Reading a nanobody interface on a DNA alkylation repair protein

The target is a DNA alkylation repair protein from Bacteroidota, and the binder is a nanobody. Residues are numbered sequentially along each chain.

Target sequence: MSTDLSIHAQLQAIKARLQAEASPEAGKSAAYFIPGIQKQYGVRMPVLNEIANLFKSGGLPLADALWIEGSHEEQLLAARIIGKLGRKDPEAVLERIERYSAGINNWAVCDALGMQAIHGIREKYQVELFALAHRLAMAESIWQRRLALVLVQWYTRHTHLVPEIEALVTVLENDEAYYVQKAISWIKRNLSKKK

Starting nanobody, the first parent sequence: QVQLQESGGGLVQAGGSLRLTCALSERTDSIDDLGWFRQPPGKEREFVASLILLNGSTHYTDSVKGRFTISRDNAENTLYLQMNSLKTEDTAVYYCAAEKESESRGIYFADYWGQGTQVTVSS

Computed backbone of the complex, before any changes:
């Protein structure tokens, strides 16, 4: 169904679906729990997950188009669609994550890029993801510095990578930004759970 | 499981000070964040300040920066909010809050809430 449409037609179908599923109550809830949202439809996550599955074949061109539209839900969808590429185009995925990171303004989009967007590449491209994380740790944006930590969160389950995670945490341990410190707390709690 | 009890509210003139206290019923070993929220008359509850227990980092809403200080006494299992240079806009019911687990979402996801203490700032 959606794979036969142009990127523009896919984008218009997604926007129409977002408008149809919009809820003032969902929008108020998101604004409360996610400080920093500047533009949104007010659509619940199960609907966004469904849309991402339906349009996953749109790939990087669709993700780029959604990111440019710039609503909260469109940015979350872009991250999810990128994550559904499997192992396709890992260098292009890494480039998007870094480029998109300059536009992050809240924890939910940050975490979508750091967790969902890397799903297809995290098992094979750990070296590149740690290199990206170290670049982002030096960024002016608090959200780029948070993303550095979220990008390596999945690796807390891999004992041999714990020293590399701890090195990154040390770079940011005195960071004054609240959401950077929350990501450090999250990493430390996961490291302490021992699986 | 964890009970929070606020005290220290009252009536104060603008420019004055109050210190709110929040007693926690048990150790905070399973608590990641502590914080204060407030509900002004006829408005939604809003964030005031938070403290990350792991490293003592604090965060404040812009309207209280420089006037309010969140702090903790580990030995007494107590959270404080020192409120200086009070304004009539600070009139609200103040709530203590605790987040049991942190999954990077922050204190807005607090698991435990106190009953509230009224702060009234008169002109």
């Amino acid at each position: 169904m959606s794979t036969d449409l142009s990127i523009h037609a896919q984008l218009q179908a997604i926007k129409a679906r977002l408008q149809a599923e919009a809820s003032p109550e969902a929008g108020k809830s998101a604004a409360y729990f996610i400080p920093g949202i500047q533009k949104q439809y007010g659509v619940r996550m199960p609907v966004l997950n469904e849309i991402a599955n339906l349009f996953k074949s749109g790939g990087l061109p669709l993700a780029d188009a959604l990111w440019i539209e710039g609503s909260h839900e469109e940015q979350l969808l872009a991250a999810r669609i990128i994550g559904k590429l499997g192992r396709k185009d890992p260098e292009a995925v890494l480039e998007r994550i870094e480029r998109y990171s300059a536009g992050i303004n809240n924890w939910a989009v940050c975490d979508a890029l750091g967790m969902q967007a890397i799903h297809g590449i995290r098992e094979k491209y750990q070296v590149e993801l740690f290199a990206l994380a170290h670049r982002l740790a030096m960024a002016e944006s608090i959200w780029q510095r948070r993303l550095a930590l979220v990008l390596v969160q999945w690796y807390t389950r891999h004992t041999h990578l714990v020293p590399e995670i701890e090195a990154l945490v040390t770079v940011l341990e005195n960071d004054e930004a609240y959401y950077v410190q929350k990501a450090i707390s999250w990493i430390k709690r996961n490291l302490s759970k021992k699986k | 499981q964890v009970q929070l009890q606020e005290s220290g509210g009252g009536l104060v003139q603008a420019g004055g000070s109050l210190r709110l206290t929040c007693a926690l019923s048990e150790r905070t070993d399973s608590i990641d964040d502590l914080g204060w929220f407030r509900q002004p008359p006829g408005k939604e509850r809003e964030f005031v300040a938070s403290l990350i227990l792991l490293n003592g980092s604090t965060h404040y809403t812009d309207s209280v920066k420089g006037r309010f200080t969140i702090s903790r006494d580990n030995a007494e299992n107590t959270l404080y909010l020192q409120m200086n240079s009070l304004k009539t806009e600070d009139t609200a019911v103040y709530y203590c809050a605790a987040e049991k687990e942190s999954e990077s979402r922050g204190i807005y996801f607090a698991d435990y809430w106190g009953q509230g203490t009224q702060v009234t700032v008169s002109s």

The structures and outcomes described here are all computed by a structure prediction model that judges the interface, and no experiment has confirmed any of them.

Q: What does Arg105Asn + Ile107Val do to the parent sequence? Both positions are in CDR3, the third binding loop. The binder's Arg105 lies against the target's Trp107, and the backbone of Ile107 hydrogen-bonds to the target's Tyr178.

A: The pair is computed to be strongly unfavorable, so the parent sequence stays as it is. Neither new side chain settles into a reliable modelled position. Losing arginine's long, positively charged side chain may contribute, but the two substitutions cannot be separated.

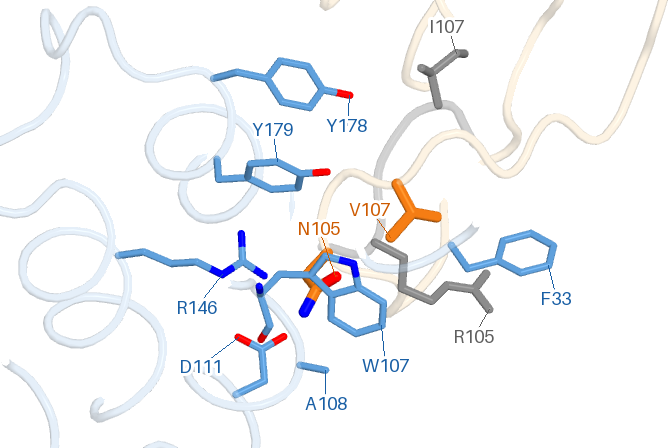
Arg105Asn + Ile107Val laid onto the earlier design's pose, with the old side chains gray, the new ones orange and target residues, including Trp107, Arg146 and Tyr178, blue. The close-ups each come from a single predicted structure, whose polar contacts are dashed; a bond that most other predictions lack is treated as absent in the text.

Q: How does Ser104Trp + Arg105Glu compare? In CDR3, the binder's Ser104 hydrogen-bonds to the target's Arg146 through both backbone and side chain, and it also touches Trp186. Its neighbor Arg105 covers Trp107.

A: This step too is computed to be strongly unfavorable, and it is not carried forward. The model finds no dependable placement for either residue. One plausible reason is that a small polar residue and a positive charge are both lost, replaced by a bulky ring and a negative charge.

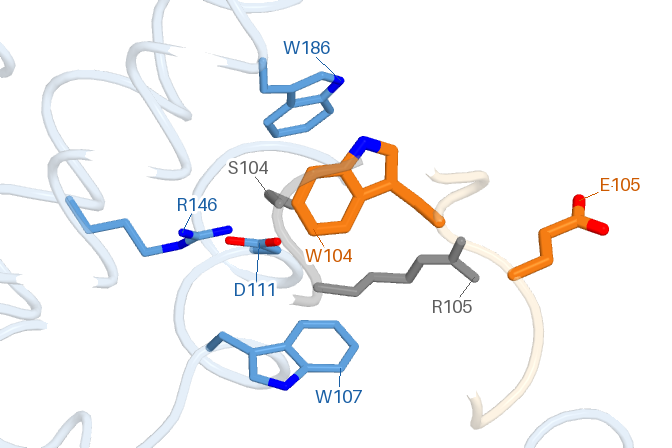
Ser104Trp + Arg105Glu laid onto the earlier design's pose, with target residues Trp107, Asp111, Arg146 and Trp186.

Q: What follows from Phe109Leu? The binder's Phe109, near the end of CDR3, rests against two aromatic residues of the target, Phe33 and Trp107.

A: The substitution is computed to be neither favorable nor unfavorable, and the parent sequence is kept. Leu109 still touches both Phe33 and Trp107. Leucine is probably large and greasy enough to stand in for the ring here.

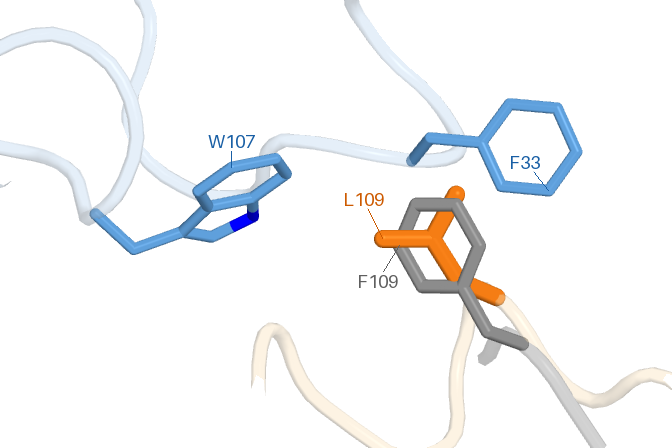
Phe109Leu, with target residues Phe33 and Trp107.

Q: What is the effect of Ile52Val? Ile52 sits in CDR2, the second binding loop, and makes contact with Tyr178, Gln181 and Lys182 on a target helix.

A: Removing this one carbon is computed to be unfavorable, and the parent sequence stands. Val52 has no clearly predicted position. The shorter side chain likely fills the space beside those three residues less well.

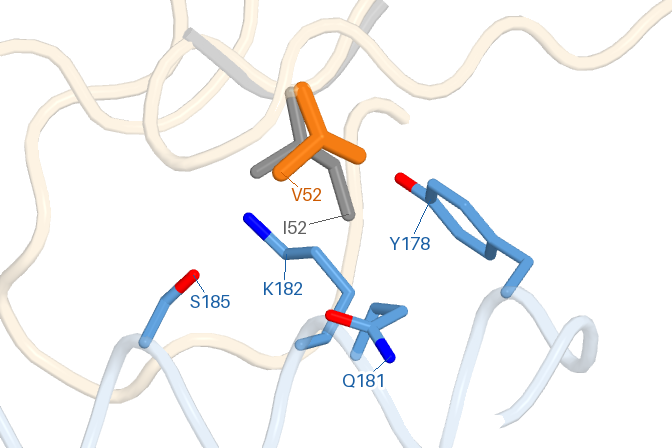
Ile52Val, with target residues Tyr178, Gln181, Lys182 and Ser185.

Q: Can a large aromatic ring replace the arginine, as in Arg105Trp? The binder's Arg105 packs against the target's Trp107.

A: In the model's estimate, the change is strongly unfavorable, and Arg105 remains. The new tryptophan is not placed with confidence. Ring meeting ring might look attractive, but the swap gives up a positive charge, which may matter at this position.

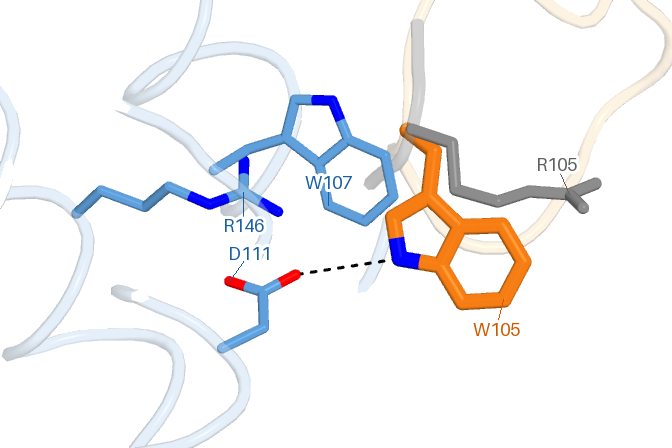
Arg105Trp, with target residues Trp107, Asp111 and Arg146.

Q: What does Asp32Glu + Ser102Val change? Asp32, in CDR1, the first binding loop, forms a salt bridge with the target's Arg189. Ser102, in CDR3, only grazes Trp186.

A: Together the two are computed to be unfavorable, and neither is kept. Both new residues lack a trustworthy modelled position. Glutamate keeps the negative charge, so charge alone does not account for the result, and the share of each substitution is unknown.

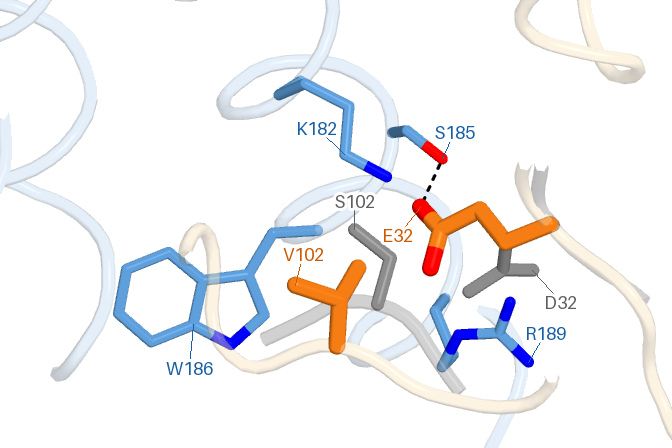
Asp32Glu + Ser102Val, with target residues Lys182, Ser185, Trp186 and Arg189.

Q: How does Asp33Leu + His59Leu fare? The binder's Asp33, in CDR1, makes a salt bridge with the target's Lys182 and a hydrogen bond to Tyr178. His59, in CDR2, packs against the same Tyr178.

A: The computed effect is strongly unfavorable, and the parent sequence is unchanged. Neither leucine is confidently placed. Leucine cannot pair with a lysine's charge, which probably hurts at position 33, though the part played by His59Leu remains open.

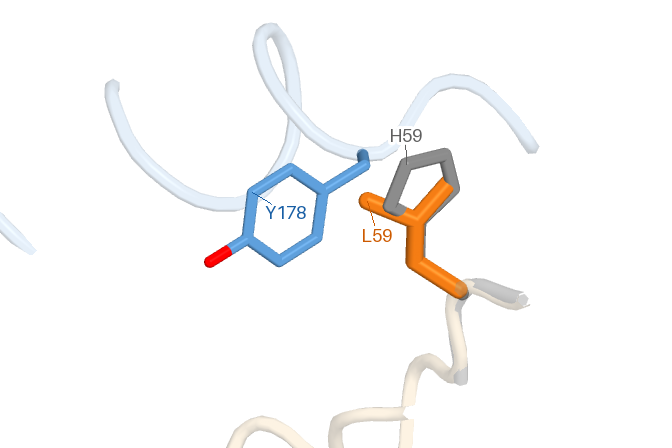
His59Leu laid onto the earlier design's pose, with target residue Tyr178.

Q: What does Ser50Thr do? Ser50 is a CDR2 residue that makes only slight contact with the target's Tyr178.

A: This step is computed to be strongly favorable, and Thr50 enters the parent sequence. Thr50 now packs properly against Tyr178. The added methyl group likely supplies that contact while the hydroxyl is retained.

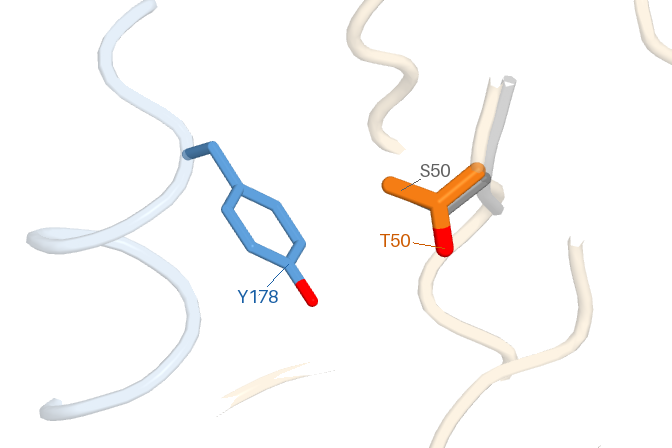
Ser50Thr, with target residue Tyr178.

Q: What does tyrosine do at position 105, as Arg105Tyr? In the parent sequence, now carrying Thr50, Arg105 still lies on the target's Trp107.

A: It is computed to be unfavorable, so arginine stays. Tyr105 does keep its contact with Trp107. Packing on that ring is therefore not the whole story, and the lost positive charge is a reasonable suspect.

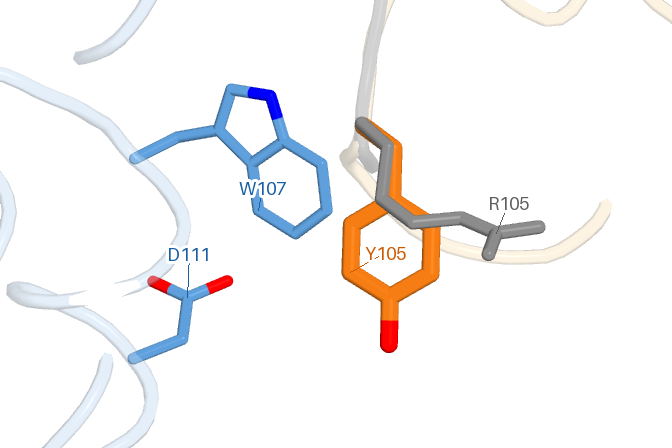
Arg105Tyr, with target residues Trp107 and Asp111.

Q: What comes of Glu99Gln + Glu103Gly? Both are in CDR3. Glu99 forms a salt bridge with the target's Lys182, while Glu103 lightly touches Arg189.

A: The pair is computed to be favorable, and both substitutions join the parent sequence. Gln99 holds Lys182 by a hydrogen bond in place of the salt bridge, and Gly103 lightly touches Lys182 and Trp186. These contacts do not explain the gain, nor show which substitution brings it.

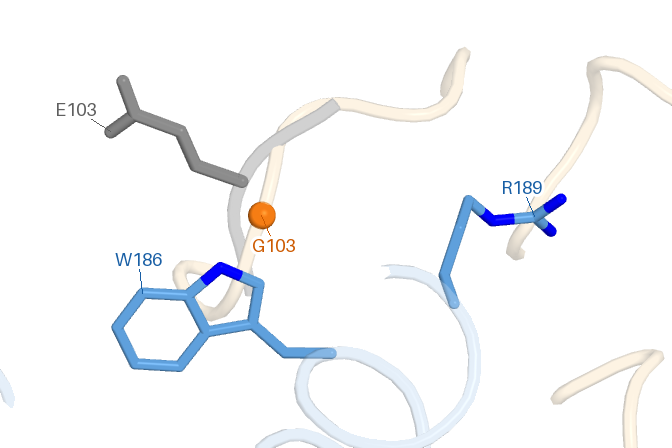
Glu103Gly, with target residues Trp186 and Arg189.

Q: What is the result of Gly103Asn + Arg105Phe? Gly103 touches the target's Lys182 and Trp186 only lightly, and Arg105 packs on Trp107.

A: The prediction is strongly unfavorable, and both residues revert. Phe105 still covers Trp107, but Asn103 touches only Lys182, and the binder's Tyr108 loses its contact with the target's Tyr32. Loss of arginine's charge may again contribute, though the pair hides each effect.

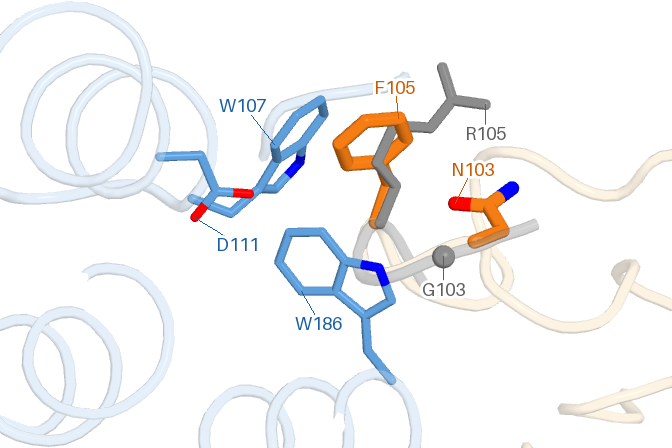
Gly103Asn + Arg105Phe, with target residues Trp107, Asp111 and Trp186.

Q: How does Leu54Met + Asn55Asp perform? In CDR2, Leu54 packs on the target's Ser185 and Lys188, and Asn55 hydrogen-bonds to Gln181.

A: It is computed to be unfavorable, and the parent sequence holds. Met54 keeps both of its contacts, whereas Asp55 loses the hydrogen bond and merely brushes Gln181. Elsewhere, the binder's Asp32 loses a salt bridge with Lys182, and Glu101 comes away from Arg189. An acid may suit Gln181 less well than a neutral amide, but the two substitutions are not tested apart.

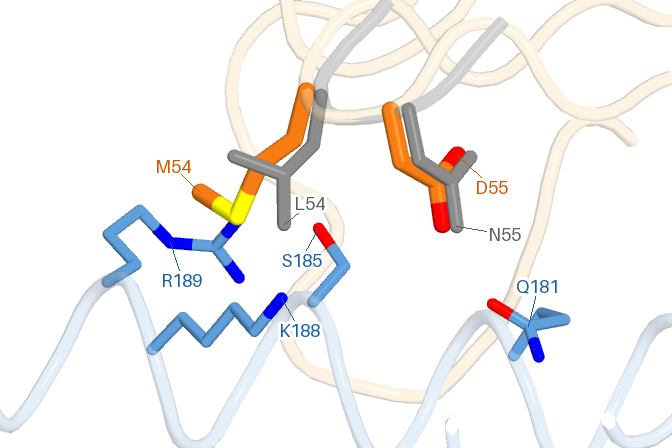
Leu54Met + Asn55Asp, with target residues Gln181, Ser185, Lys188 and Arg189.

Q: What does Asn55Gln bring? It keeps the amide group of Asn55, which hydrogen-bonds to the target's Gln181, and lengthens the side chain by one carbon.

A: The substitution is computed to be favorable, and Gln55 is carried forward. Its side chain hydrogen-bonds to both the backbone and the side chain of Gln181 and also packs on Ser185, although Glu101 loses its contact with Arg189. The extra reach probably allows the added contacts.

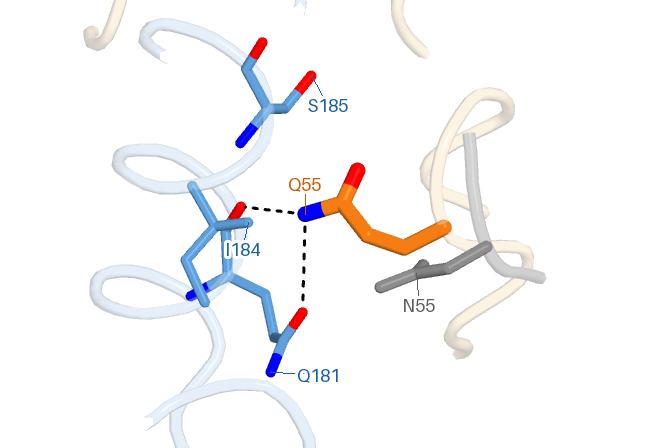
Asn55Gln, with target residues Gln181, Ile184 and Ser185.

Q: What if that position becomes positively charged, through Gln55Lys? Gln55 holds the target's Gln181 by hydrogen bonds and rests on Ser185.

A: The model rates this as strongly unfavorable, and Gln55 stays. Lys55 turns to other partners, forming a salt bridge with Glu173 and a hydrogen bond to Asn174, and Glu101 regains Arg189. The new salt bridge evidently does not make up for the lost contacts, perhaps because lysines 182 and 188 of the target repel another positive charge.

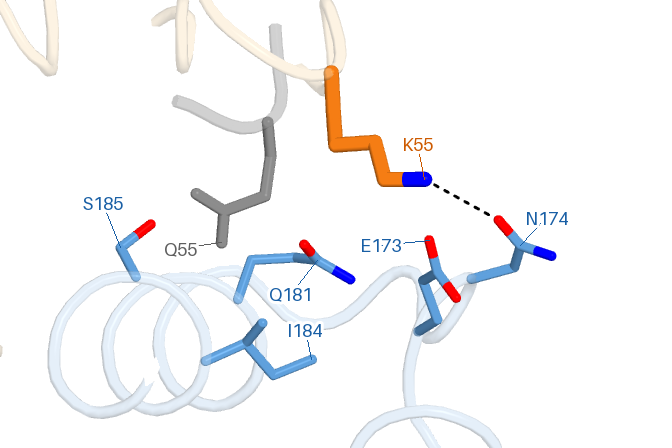
Gln55Lys, with target residues Glu173, Asn174, Gln181, Ile184 and Ser185.

Q: What happens with Asp29Pro + Gly103Ile? Asp29, in CDR1, just touches the target's Arg189, and Gly103, in CDR3, has light contact with Lys182 and Trp186.

A: This step is computed to be strongly unfavorable and is dropped. Pro29 has no lasting contact with the target, while Ile103 packs on Trp186. Gln55 gains contacts with Ile184 and Lys188 but loses its hydrogen bond to the backbone of Gln181. Since contacts are gained as well as lost, they do not explain so large a drop.

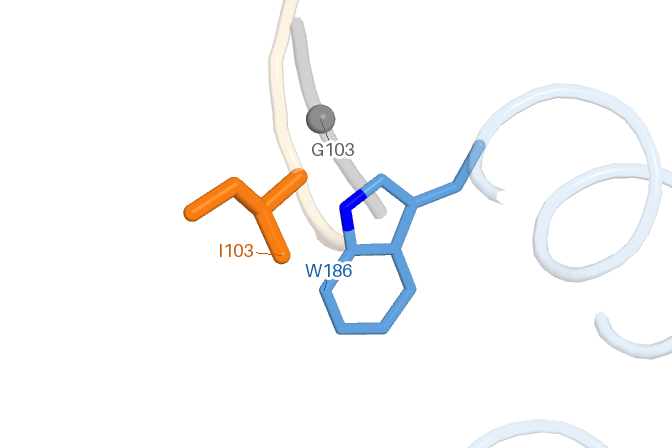
Gly103Ile, with target residue Trp186.

Q: How does the smaller Phe109Val compare with the parent sequence? Phe109 packs on the target's Phe33 and Trp107.

A: It is computed to be unfavorable, and Phe109 is retained. Val109 reaches Phe33 but no longer Trp107. The binder's Glu44 also loses a salt bridge with Lys28, and Tyr108 its contact with Tyr32. Valine is probably too short to span both aromatic residues.

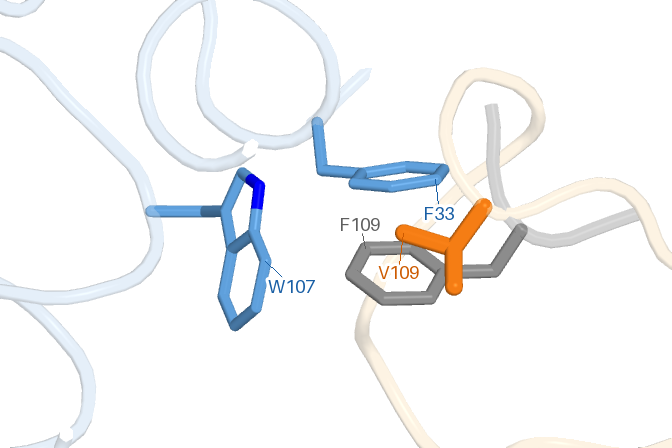
Phe109Val, with target residues Phe33 and Trp107.

Q: Does Arg105Trp behave differently in the present parent sequence, which carries Thr50, Gln55, Gln99 and Gly103? Arg105 still packs on the target's Trp107.

A: Once more the substitution is computed to be strongly unfavorable, and arginine remains. This time Trp105 does pack on Trp107, and Glu101 gains a salt bridge with Lys193. Even with those contacts, the swap removes arginine's positive charge, which remains a likely part of the cause.

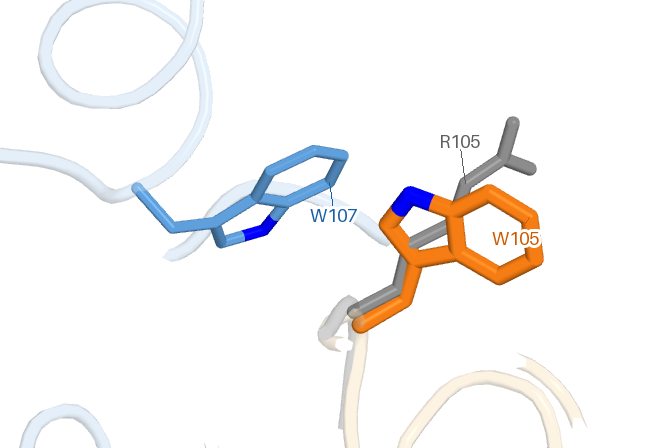
Arg105Trp, with target residue Trp107.

Q: What does Asp33Glu + Gly106Pro do? Asp33 has its salt bridge with the target's Lys182 and its hydrogen bond to Tyr178. Gly106, in CDR3, makes slight contact with Tyr178 and Lys182.

A: The pair is computed to be favorable, and both substitutions are kept. Glu33 retains the salt bridge and hydrogen bond and now packs on Tyr178 as well, while Pro106 packs on Trp107, Tyr178 and Tyr179. The larger nonpolar surface of proline likely helps, but the gain cannot be assigned to either residue alone.

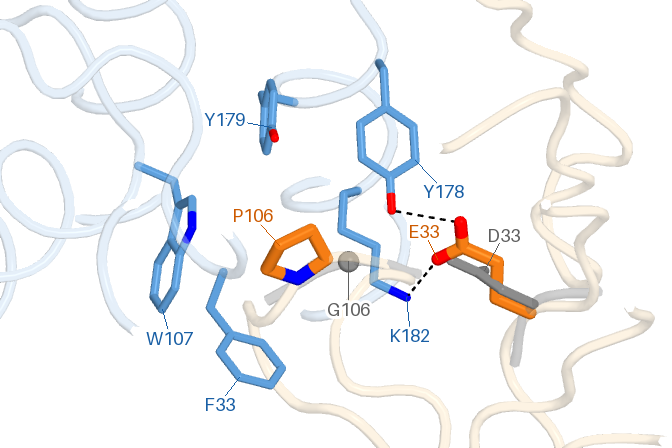
Asp33Glu + Gly106Pro, with target residues Phe33, Trp107, Tyr178, Tyr179 and Lys182.

This parent sequence is the best of all the designs, and it is computed to be strongly favorable relative to the start. It carries Asp33Glu, Ser50Thr, Asn55Gln, Glu99Gln, Glu103Gly and Gly106Pro.

Final nanobody: QVQLQESGGGLVQAGGSLRLTCALSERTDSIDELGWFRQPPGKEREFVATLILLQGSTHYTDSVKGRFTISRDNAENTLYLQMNSLKTEDTAVYYCAAQKESGSRPIYFADYWGQGTQVTVSS

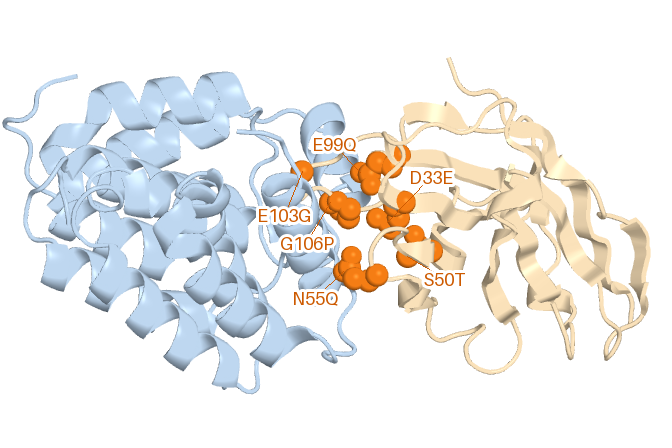
The whole final complex, with the target pale blue, the binder pale orange, and the side chains that differ from the start shown as orange spheres.

Q: What, then, does this target want from a binder?

A: The predictions favor a binder that meets the target's Tyr178, Gln181 and Lys182 with closely matched side chains. Position 50 favors threonine over serine, and position 52 favors isoleucine over the shorter valine. Position 55 favors a neutral amide, with glutamine ahead of asparagine. Lysine there is strongly disfavored, and aspartate falls short in a paired step. Position 33 appears to need an acid facing Lys182: leucine fails and glutamate succeeds, though each is tested only with a partner.

In CDR3, the predictions favor keeping Arg105. Tryptophan and tyrosine fail there on their own, and asparagine, glutamate and phenylalanine fail in pairs, so covering Trp107 is not enough. Position 109 needs a side chain that reaches both Phe33 and Trp107, which phenylalanine and leucine do and valine does not. Gln99 with Gly103, and Pro106 with Glu33, are favored as pairs, their separate shares unknown. Bulk at position 104 and changes at Asp32 look risky, but they too are tested only in combination. Above all, a new contact, even a salt bridge, is no guarantee of a better predicted interface.